The target is Protein HRI1 from Agaricales.

Target sequence: MPHTSASVSERRSIRWPPAPASEPTDTLVLSGATGVFVDVRFLKDAPGEGVLDWAFAGVKEELRDGGVRFVHHIDSRTLDARSVVDAGYNTPLPDGDTLEVGEMVNPATGRVAPYEEVWRERPTGSGGVLFVANAARTTWRARVGAWEVALGRGEDGGFWAWYAEWIDGAGNGGGGLGWRVPRCAGVREGRAGVVLLPLADGRWVNGARVSWQGEEWDVLEVSE

Starting minibinder sequence: MTRREYVRAAIVAVARRVFRERRAAGDSDEESMQAVYEAVFELTLRIMRGELTNEDLREIAAQ

Predicted structure:
């Protein structure tokens, strides 16, 4: 769809027919207007700060028949991300959610199978949009308004990911306004080690390469 | 109309028609949406598998 804005989507359910629908994860996808995306999925019932089910990032390609291929540039389940089969069709539903029907590997069987997913868009707030990846393409980060997500593969081969949301938690002593990190996995210092993108820094412009935290970052999408 | 437009029109028409028919038959919103999911799933698989021409999609949309 050509008229799009950046978005934050939460998966409400997945079904592998004929099995019933379920949702075993906290799944969040940040998508840019250009088709860049970052997708993180954490197991709901895992202990601690989070256990990663699947995380990947890349670019959507529109198919001639209106379907969408999600081209993976990095993927927590494989070093061969570009070979991942991930394509589907999105249909707006009367209740405002979106039904996705597609084909991808079912992790329970190891085989490509058709699936359906129901997605809900989350309010993004009045924030900026920034999608970046480091020069090596081993780390992808995104901010869409009140949401931020990051993922990457470390030098040791371990995969890490987290997401954050801005929460108006004003209250006596405990809340305050601020970013919270509901889930993280593989981060060396856990949630305390999470560092958010510094959007107030005016260096993040389209086409730029920005030095930050000892790495070079390509700006993949930014909007004010 | 492009292939993409025929596909979109067919899927939207089926979703709308199934929802309306189930509501008219007395199903709840939730039951009606479940029927929509099933119908859209089946149609979409046929489209993905290349089983439907643009003429087929036009006919589906017109039902």
């Amino acid at each position: 769809m050509p008229h799009t804005s950046a978005s934050v989507s939460e998966r409400r359910s997945i079904r592998w027919p004929p099995a019933p629908a379920s949702e075993p994860t906290d799944t969040l996808v940040l998508s840019g207007a250009t088709g860049v995306f970052v997708d993180v999925r954490f197991l709901k019932d895992a202990p601690g700060e989070g256990v990663l089910d699947w995380a990947f990032a890349g670019v959507k390609e529109e198919l001639r028949d209106g379907g969408v291929r999600f081209v993976h540039h990095i993927d927590s389940r494989t070093l061969d991300a570009r070979s991942v089969v991930d394509a589907g069709y999105n249909t707006p539903l009367p209740d405002g959610d979106t039904l996705e029907v597609g084909e991808m590997v079912n992790p329970a069987t190891g085989r490509v199978a058709p699936y359906e997913e129901v997605w809900r868009e989350r309010p993004t707030g009045s924030g900026g949009v920034l999608f970046v990846a480091n020069a090596a393409r081993t780390t992808w980060r995104a901010r869409v308004g009140a949401w931020e997500v990051a993922l990457g593969r470390g030098e040791d081969g371990g995969f890490w990911a987290w997401y954050a949301e801005w929460i108006d938690g004003a209250g006596n002593g405990g809340g305050g306004l601020g970013w919270r990190v509901p889930r993280c996995a593989g981060v060396r210092e856990g949630r305390a080690g999470v560092v958010l993108l510094p959007l107030a820094d005016g260096r993040w412009v389209n086409g730029a390469r920005v030095s930050w935290q000892g790495e070079e970052w390509d700006v993949l999408e930014v909007s004010e | 109309m492009t292939r993409r437009e025929y596909v979109r029109a067919a899927i939207v028409a089926v979703a709308r028609r199934v929802f309306r028919e189930r509501r008219a038959a007395g199903d709840s919103d939730e039951e009606s949406m479940q029927a929509v999911y099933e119908a859209v799933f089946e149609l979409t698989l046929r489209i993905m598998r290349g089983e439907l021409t643009n003429e087929d999609l036009r006919e589906i949309a017109a039902q």

All structures and binding outcomes here are computed predictions, not laboratory measurements.

Q: What happens when the binder takes the mutation F41H in helix 2?

A: It is predicted to be damaging. F41 lies against target P17, V101, P114 and Y115. Histidine loses P114 and hydrogen-bonds to target E116, which apparently does not repay putting a smaller, polar ring on this largely nonpolar patch.

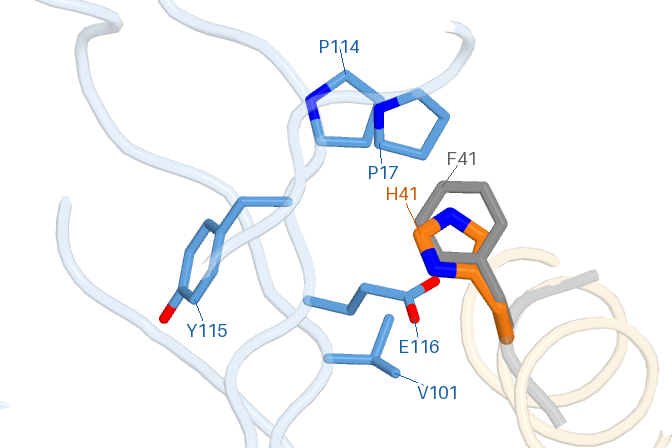
F41H is shown near target P17, V101, P114, Y115 and E116, with the old side chain gray, the new one orange and target residues blue. These views use one predicted model apiece and draw its polar contacts as dashes; the text follows the consensus of the predictions, so the two can differ.

Q: How does F41I compare with the starting design?

A: Isoleucine is also predicted to be damaging. It touches target L99, V101 and E116 but gives up P17, P114 and Y115, while binder R4, M33 and Y37 also lose contacts. Hydrophobicity alone seems insufficient without the ring's reach.

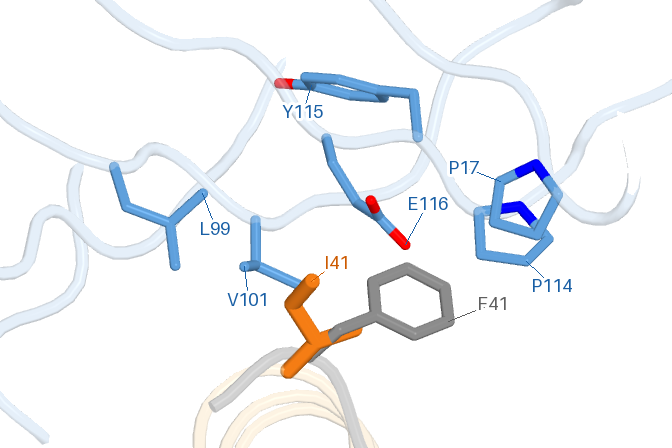
F41I is shown with target P17, L99, V101, P114, Y115 and E116.

Q: What does M48R do, farther along helix 2?

A: It is predicted to be advantageous and is carried forward. Arginine keeps methionine's contacts with target Y89 and G102 but loses E103. Elsewhere, binder F19 meets target P94, and binder V40 meets target T91. No new salt bridge appears, so the benefit may come from how the whole binder settles.

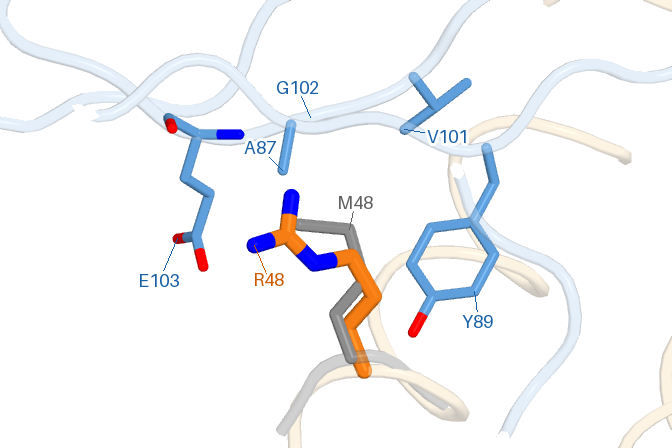
M48R is shown beside target Y89, G102 and E103.

Q: Starting from that design, what follows from R8K in helix 1 together with R48Y?

A: The pair is predicted to be severely damaging. Beforehand, binder R8 grazes target P92, and binder R48 rests on target Y89 and G102. The variant cannot be placed reliably on the target, so contacts cannot explain the result or single out either mutation.

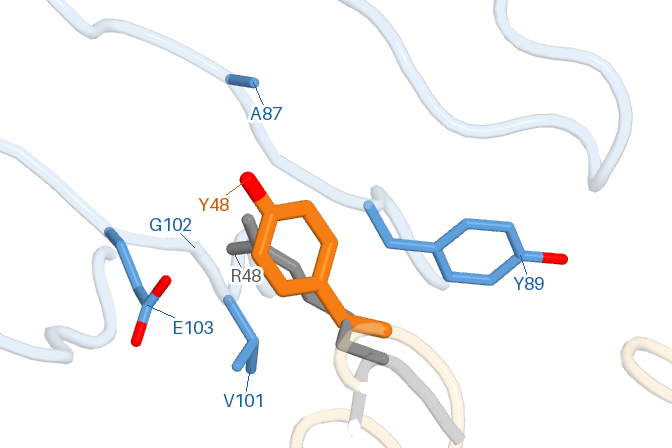
R48Y is shown with target A87, Y89, V101, G102 and E103.

Q: How does the binder respond to T44F in helix 2?

A: The predicted effect is highly damaging. Threonine fits against target Y89 and V101, whereas phenylalanine trades Y89 for G102. Binder V40 leaves target T91, though binder V12 gains target P92. The ring is probably too bulky for this spot.

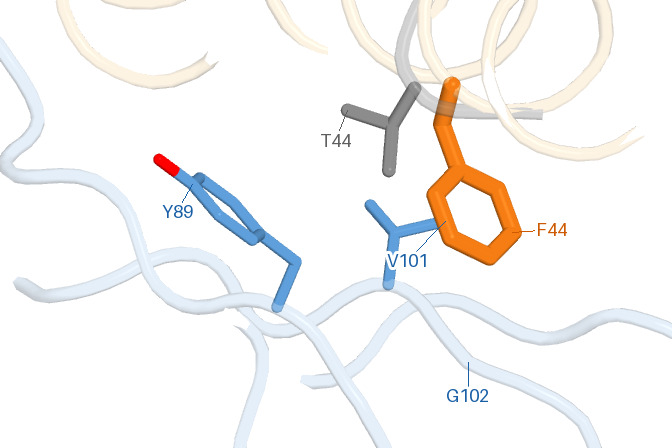
T44F is shown against target Y89, V101 and G102.

Q: What comes of combining Y37R and E38D in helix 2?

A: Together they are predicted to be strongly advantageous, and both join M48R in the best design so far. R37 keeps tyrosine's contacts with target L93 and L99 but loses V118. Where E38 only brushes target R15, the shorter D38 forms a salt bridge with it, despite lying near the target's negatively charged E116.

Binder R48 also gains a salt bridge to target D65, binder V7 touches that same aspartate, and binder R4 forms a backbone hydrogen bond with target R64. The new charge pairs plausibly help, but neither mutation can be credited alone.

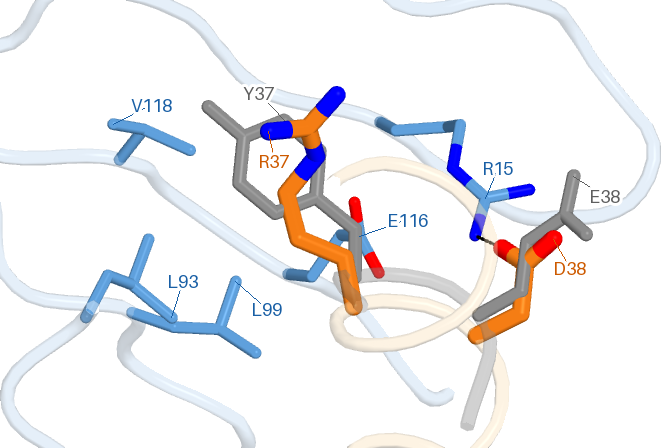
Y37R and E38D are shown with target R15, L93, L99, E116 and V118.

Q: What if this design takes R8G and R48A?

A: This variant is predicted to be very damaging. Glycine loses R8's contact with target P92. Alanine touches target Y89 but gives up G88 and the D65 salt bridge. The bond from binder R4 to target R64 goes, as do binder V7's contacts with target D65 and Y89. Glycine may also loosen helix 1, though the two mutations' effects cannot be separated.

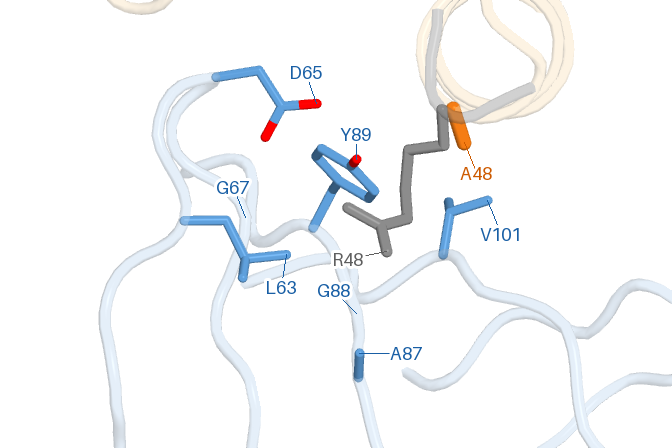
R48A is shown near target D65, G88 and Y89.

Q: How does R48I fare on its own?

A: It is predicted to be tolerated, with essentially no change, so arginine stays. Isoleucine exchanges target G88 and the D65 salt bridge for contact with G102, and binder L45 loses target V101. That salt bridge therefore seems dispensable.

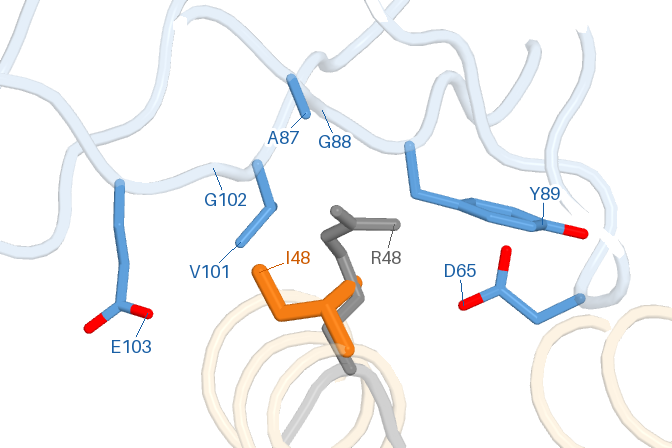
R48I is shown near target D65, G88 and G102.

Q: What about R48M, which restores the starting residue?

A: The reversal is predicted to be damaging. Like isoleucine, methionine trades target D65 and G88 for G102. Here, however, binder R4 also loses its backbone bond to target R64, and binder V7 leaves target D65. The difference may lie in how helix 1 sits.

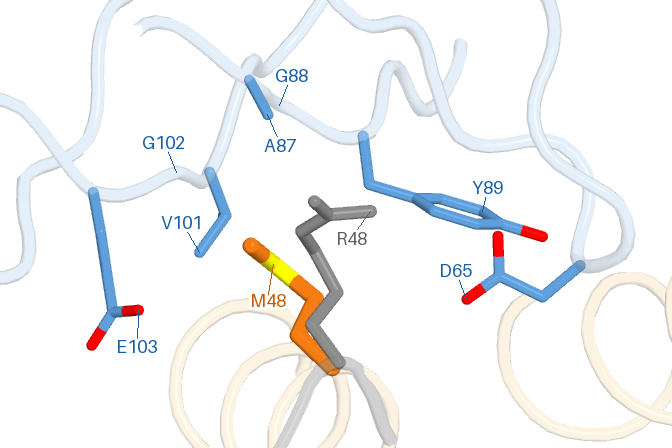
R48M is shown with target D65, G88 and G102.

Q: What is the effect of R37P with F41S?

A: A severely damaging effect is predicted. Proline keeps target L99 but loses L93. Serine keeps target V101 and hydrogen-bonds to E116, but loses P17, P114 and Y115. Proline may distort helix 2, and losing the ring is costly in earlier variants, so either or both could be responsible.

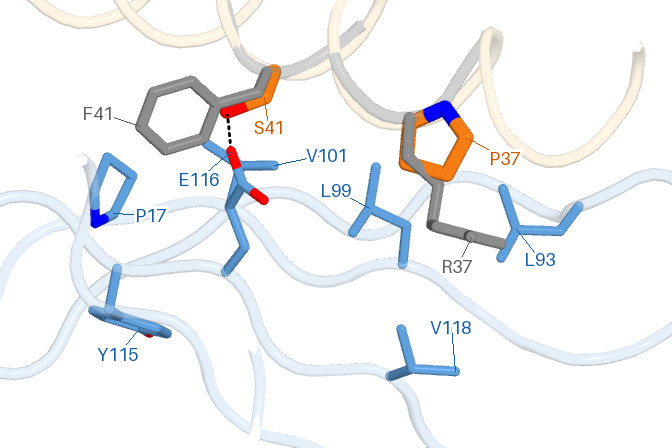
R37P and F41S are shown with target P17, L93, L99, V101, Y115 and E116.

Q: What does E55A do in helix 3?

A: It is predicted to be tolerated, making no real difference, and is not kept. Neither glutamate nor alanine makes lasting contact with the target, which fits a neutral result.

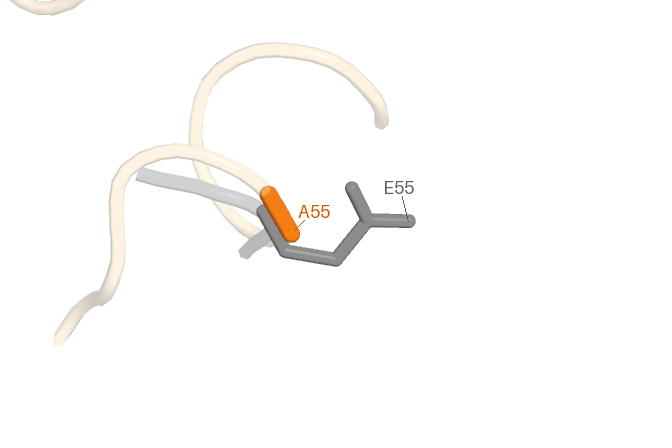
E55A is shown with no target residue near enough to draw.

Q: How does R48K compare with the best design so far?

A: Lysine is predicted to be damaging. It leaves target D65 and G88, lies against Y89 and forms a salt bridge with E103. Binder R4 swaps its bond to target R64 for one to the L63 backbone, and binder V7 loses target D65 and Y89. Positive charge alone appears insufficient to replace arginine.

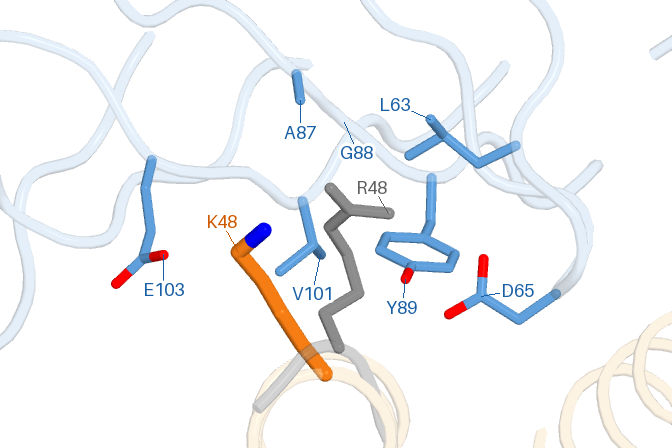
R48K is shown near target D65, G88, Y89 and E103.

Q: What happens with L45F in helix 2?

A: The mutation is predicted to be strongly damaging. Phenylalanine keeps leucine's contacts with target V101 and P114 and adds G102 and E103. However, binder V7, R37 and F41 lose target D65, L93 and Y115, respectively. The larger ring may gain local contact by pushing the rest of the binder out of place.

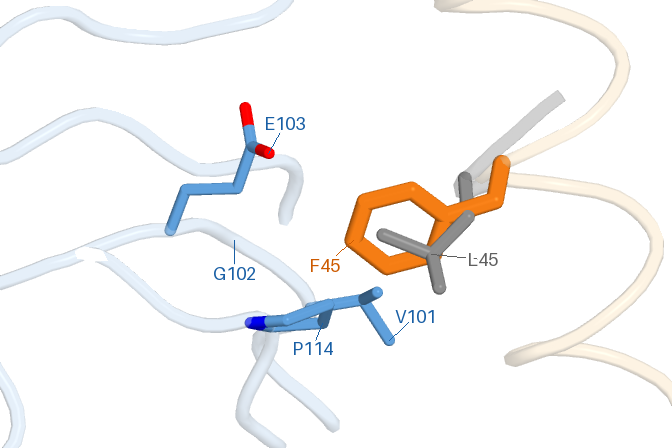
L45F is shown against target V101, G102, E103 and P114.

Q: What does R48F do?

A: It is predicted to be damaging. The ring touches target A87 in place of D65 and G88. As with methionine, binder R4 loses its bond to target R64 and binder V7 leaves target D65, again suggesting a shift in helix 1.

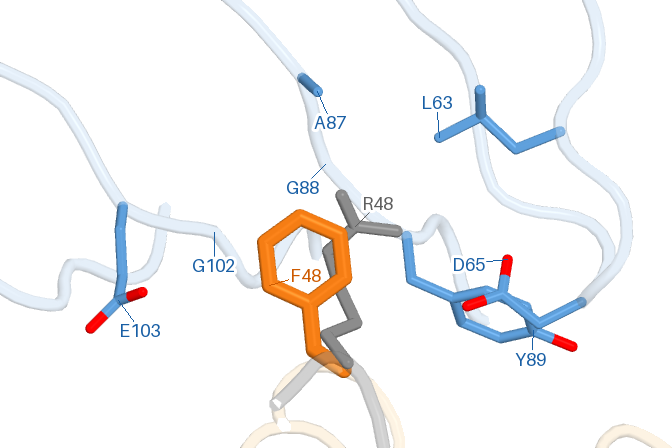
R48F is shown beside target D65, A87 and G88.

Q: And R48Y as a single mutation?

A: Tyrosine is predicted to be highly damaging. It lies against target Y89 and E103 instead of D65 and G88, with the same losses at binder R4 and V7. Aromatic rings seem poorly suited here, though the contacts do not explain why tyrosine costs more than phenylalanine.

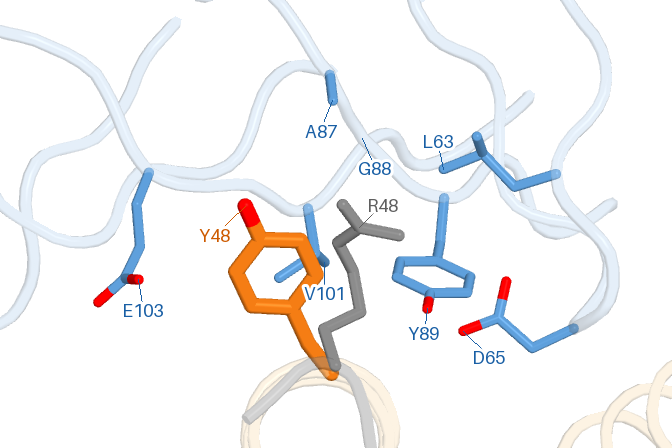
R48Y is shown near target D65, G88, Y89 and E103.

Q: What follows from I11L in helix 1?

A: This mutation is predicted to be advantageous and enters the best design so far. Isoleucine touches target Y89 and T91, while leucine keeps only T91. Binder I47 and R48 now reach target Y89, and binder V12 meets target P92. Leucine's different branching may let these residues settle closer, outweighing the contacts that binder V7, R37 and F41 lose with target D65, L93 and E116.

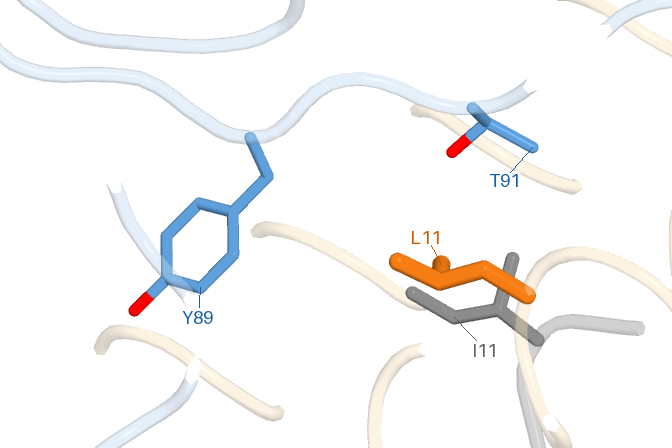
I11L is shown with target Y89 and T91.

Q: With L11 in place, how does L45M fare?

A: Methionine is predicted to be tolerated, leaving the design about level, so leucine stays. Both touch target P114, although binder F41 loses target Y115. A flexible chain seems easier to accommodate here than a rigid ring.

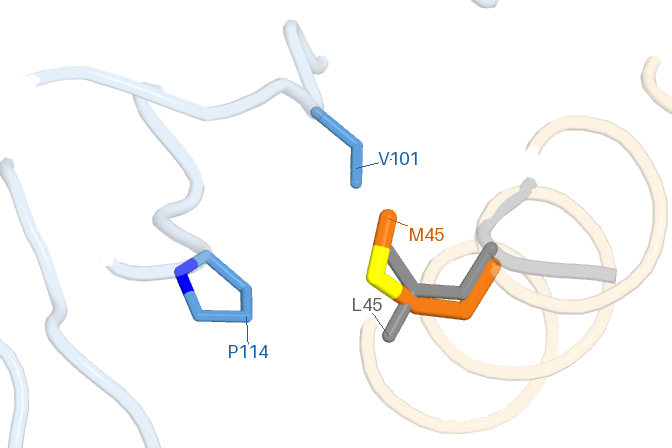
L45M is shown beside target V101 and P114.

Q: What results from R3H in helix 1 together with F41V?

A: The combination is predicted to be damaging. Histidine preserves arginine's contact with target D65. Valine touches only target E116, giving up P17, V101, P114 and Y115. Binder D38 also loses its salt bridge to target R15, and binder L45 leaves target P114. F41V is the likelier cause, but this variant does not isolate it.

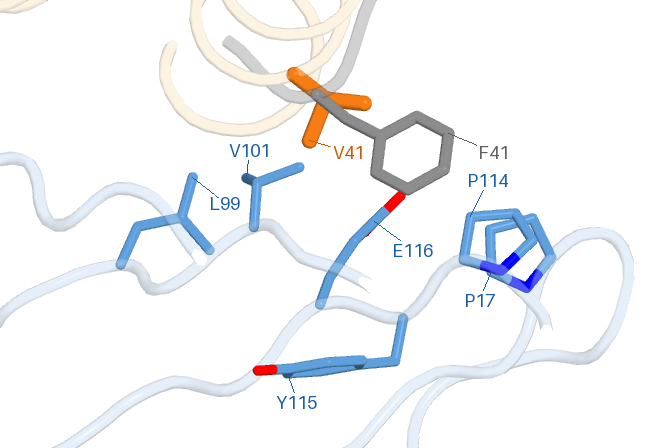
F41V is shown with target P17, V101, P114, Y115 and E116.

The best design overall carries I11L, Y37R, E38D and M48R, which together are predicted to be strongly advantageous over the start, with a confidently modelled interface.

Final sequence: MTRREYVRAALVAVARRVFRERRAAGDSDEESMQAVRDAVFELTLRIRRGELTNEDLREIAAQ

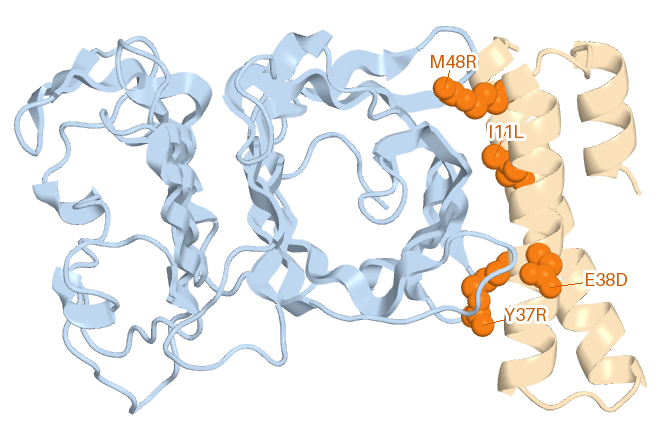
The final complex is shown with the target pale blue, the binder pale orange and the side chains that differ from the start as orange spheres.

The predictions favor a binder that lays two helices across the target's strands, with a mostly nonpolar center and charged edges. In helix 2, they favor phenylalanine at 41 to cover target P17, V101, P114 and Y115. Beside it belong a compact threonine at 44 against target Y89 and V101, and leucine or methionine at 45 against target P114. Binder L11 and V40 cover target T91, binder V7 and I47 meet target Y89, and binder R8, V12, F19 and M33 extend the packing along target P92 to P94.

At the edges, the models favor binder R37 and D38 as a pair, with the arginine on target L99 and the aspartate bridging to target R15, while binder R4 pairs with target E62. Binder position 48 suits arginine, with isoleucine comparable where tried. That arginine's partner is target D65 in an earlier model and E103 in the final one, so overall fit probably matters more than a particular salt bridge.

The predictions disfavor aromatic rings at binder positions 44, 45 and 48, lysine or methionine at 48, and smaller or polar residues at 41. Glycine and proline in the contacting helices also look risky, though they appear only in paired mutations. A new hydrogen bond or extra local contact is not expected to help if it unsettles the surrounding packing.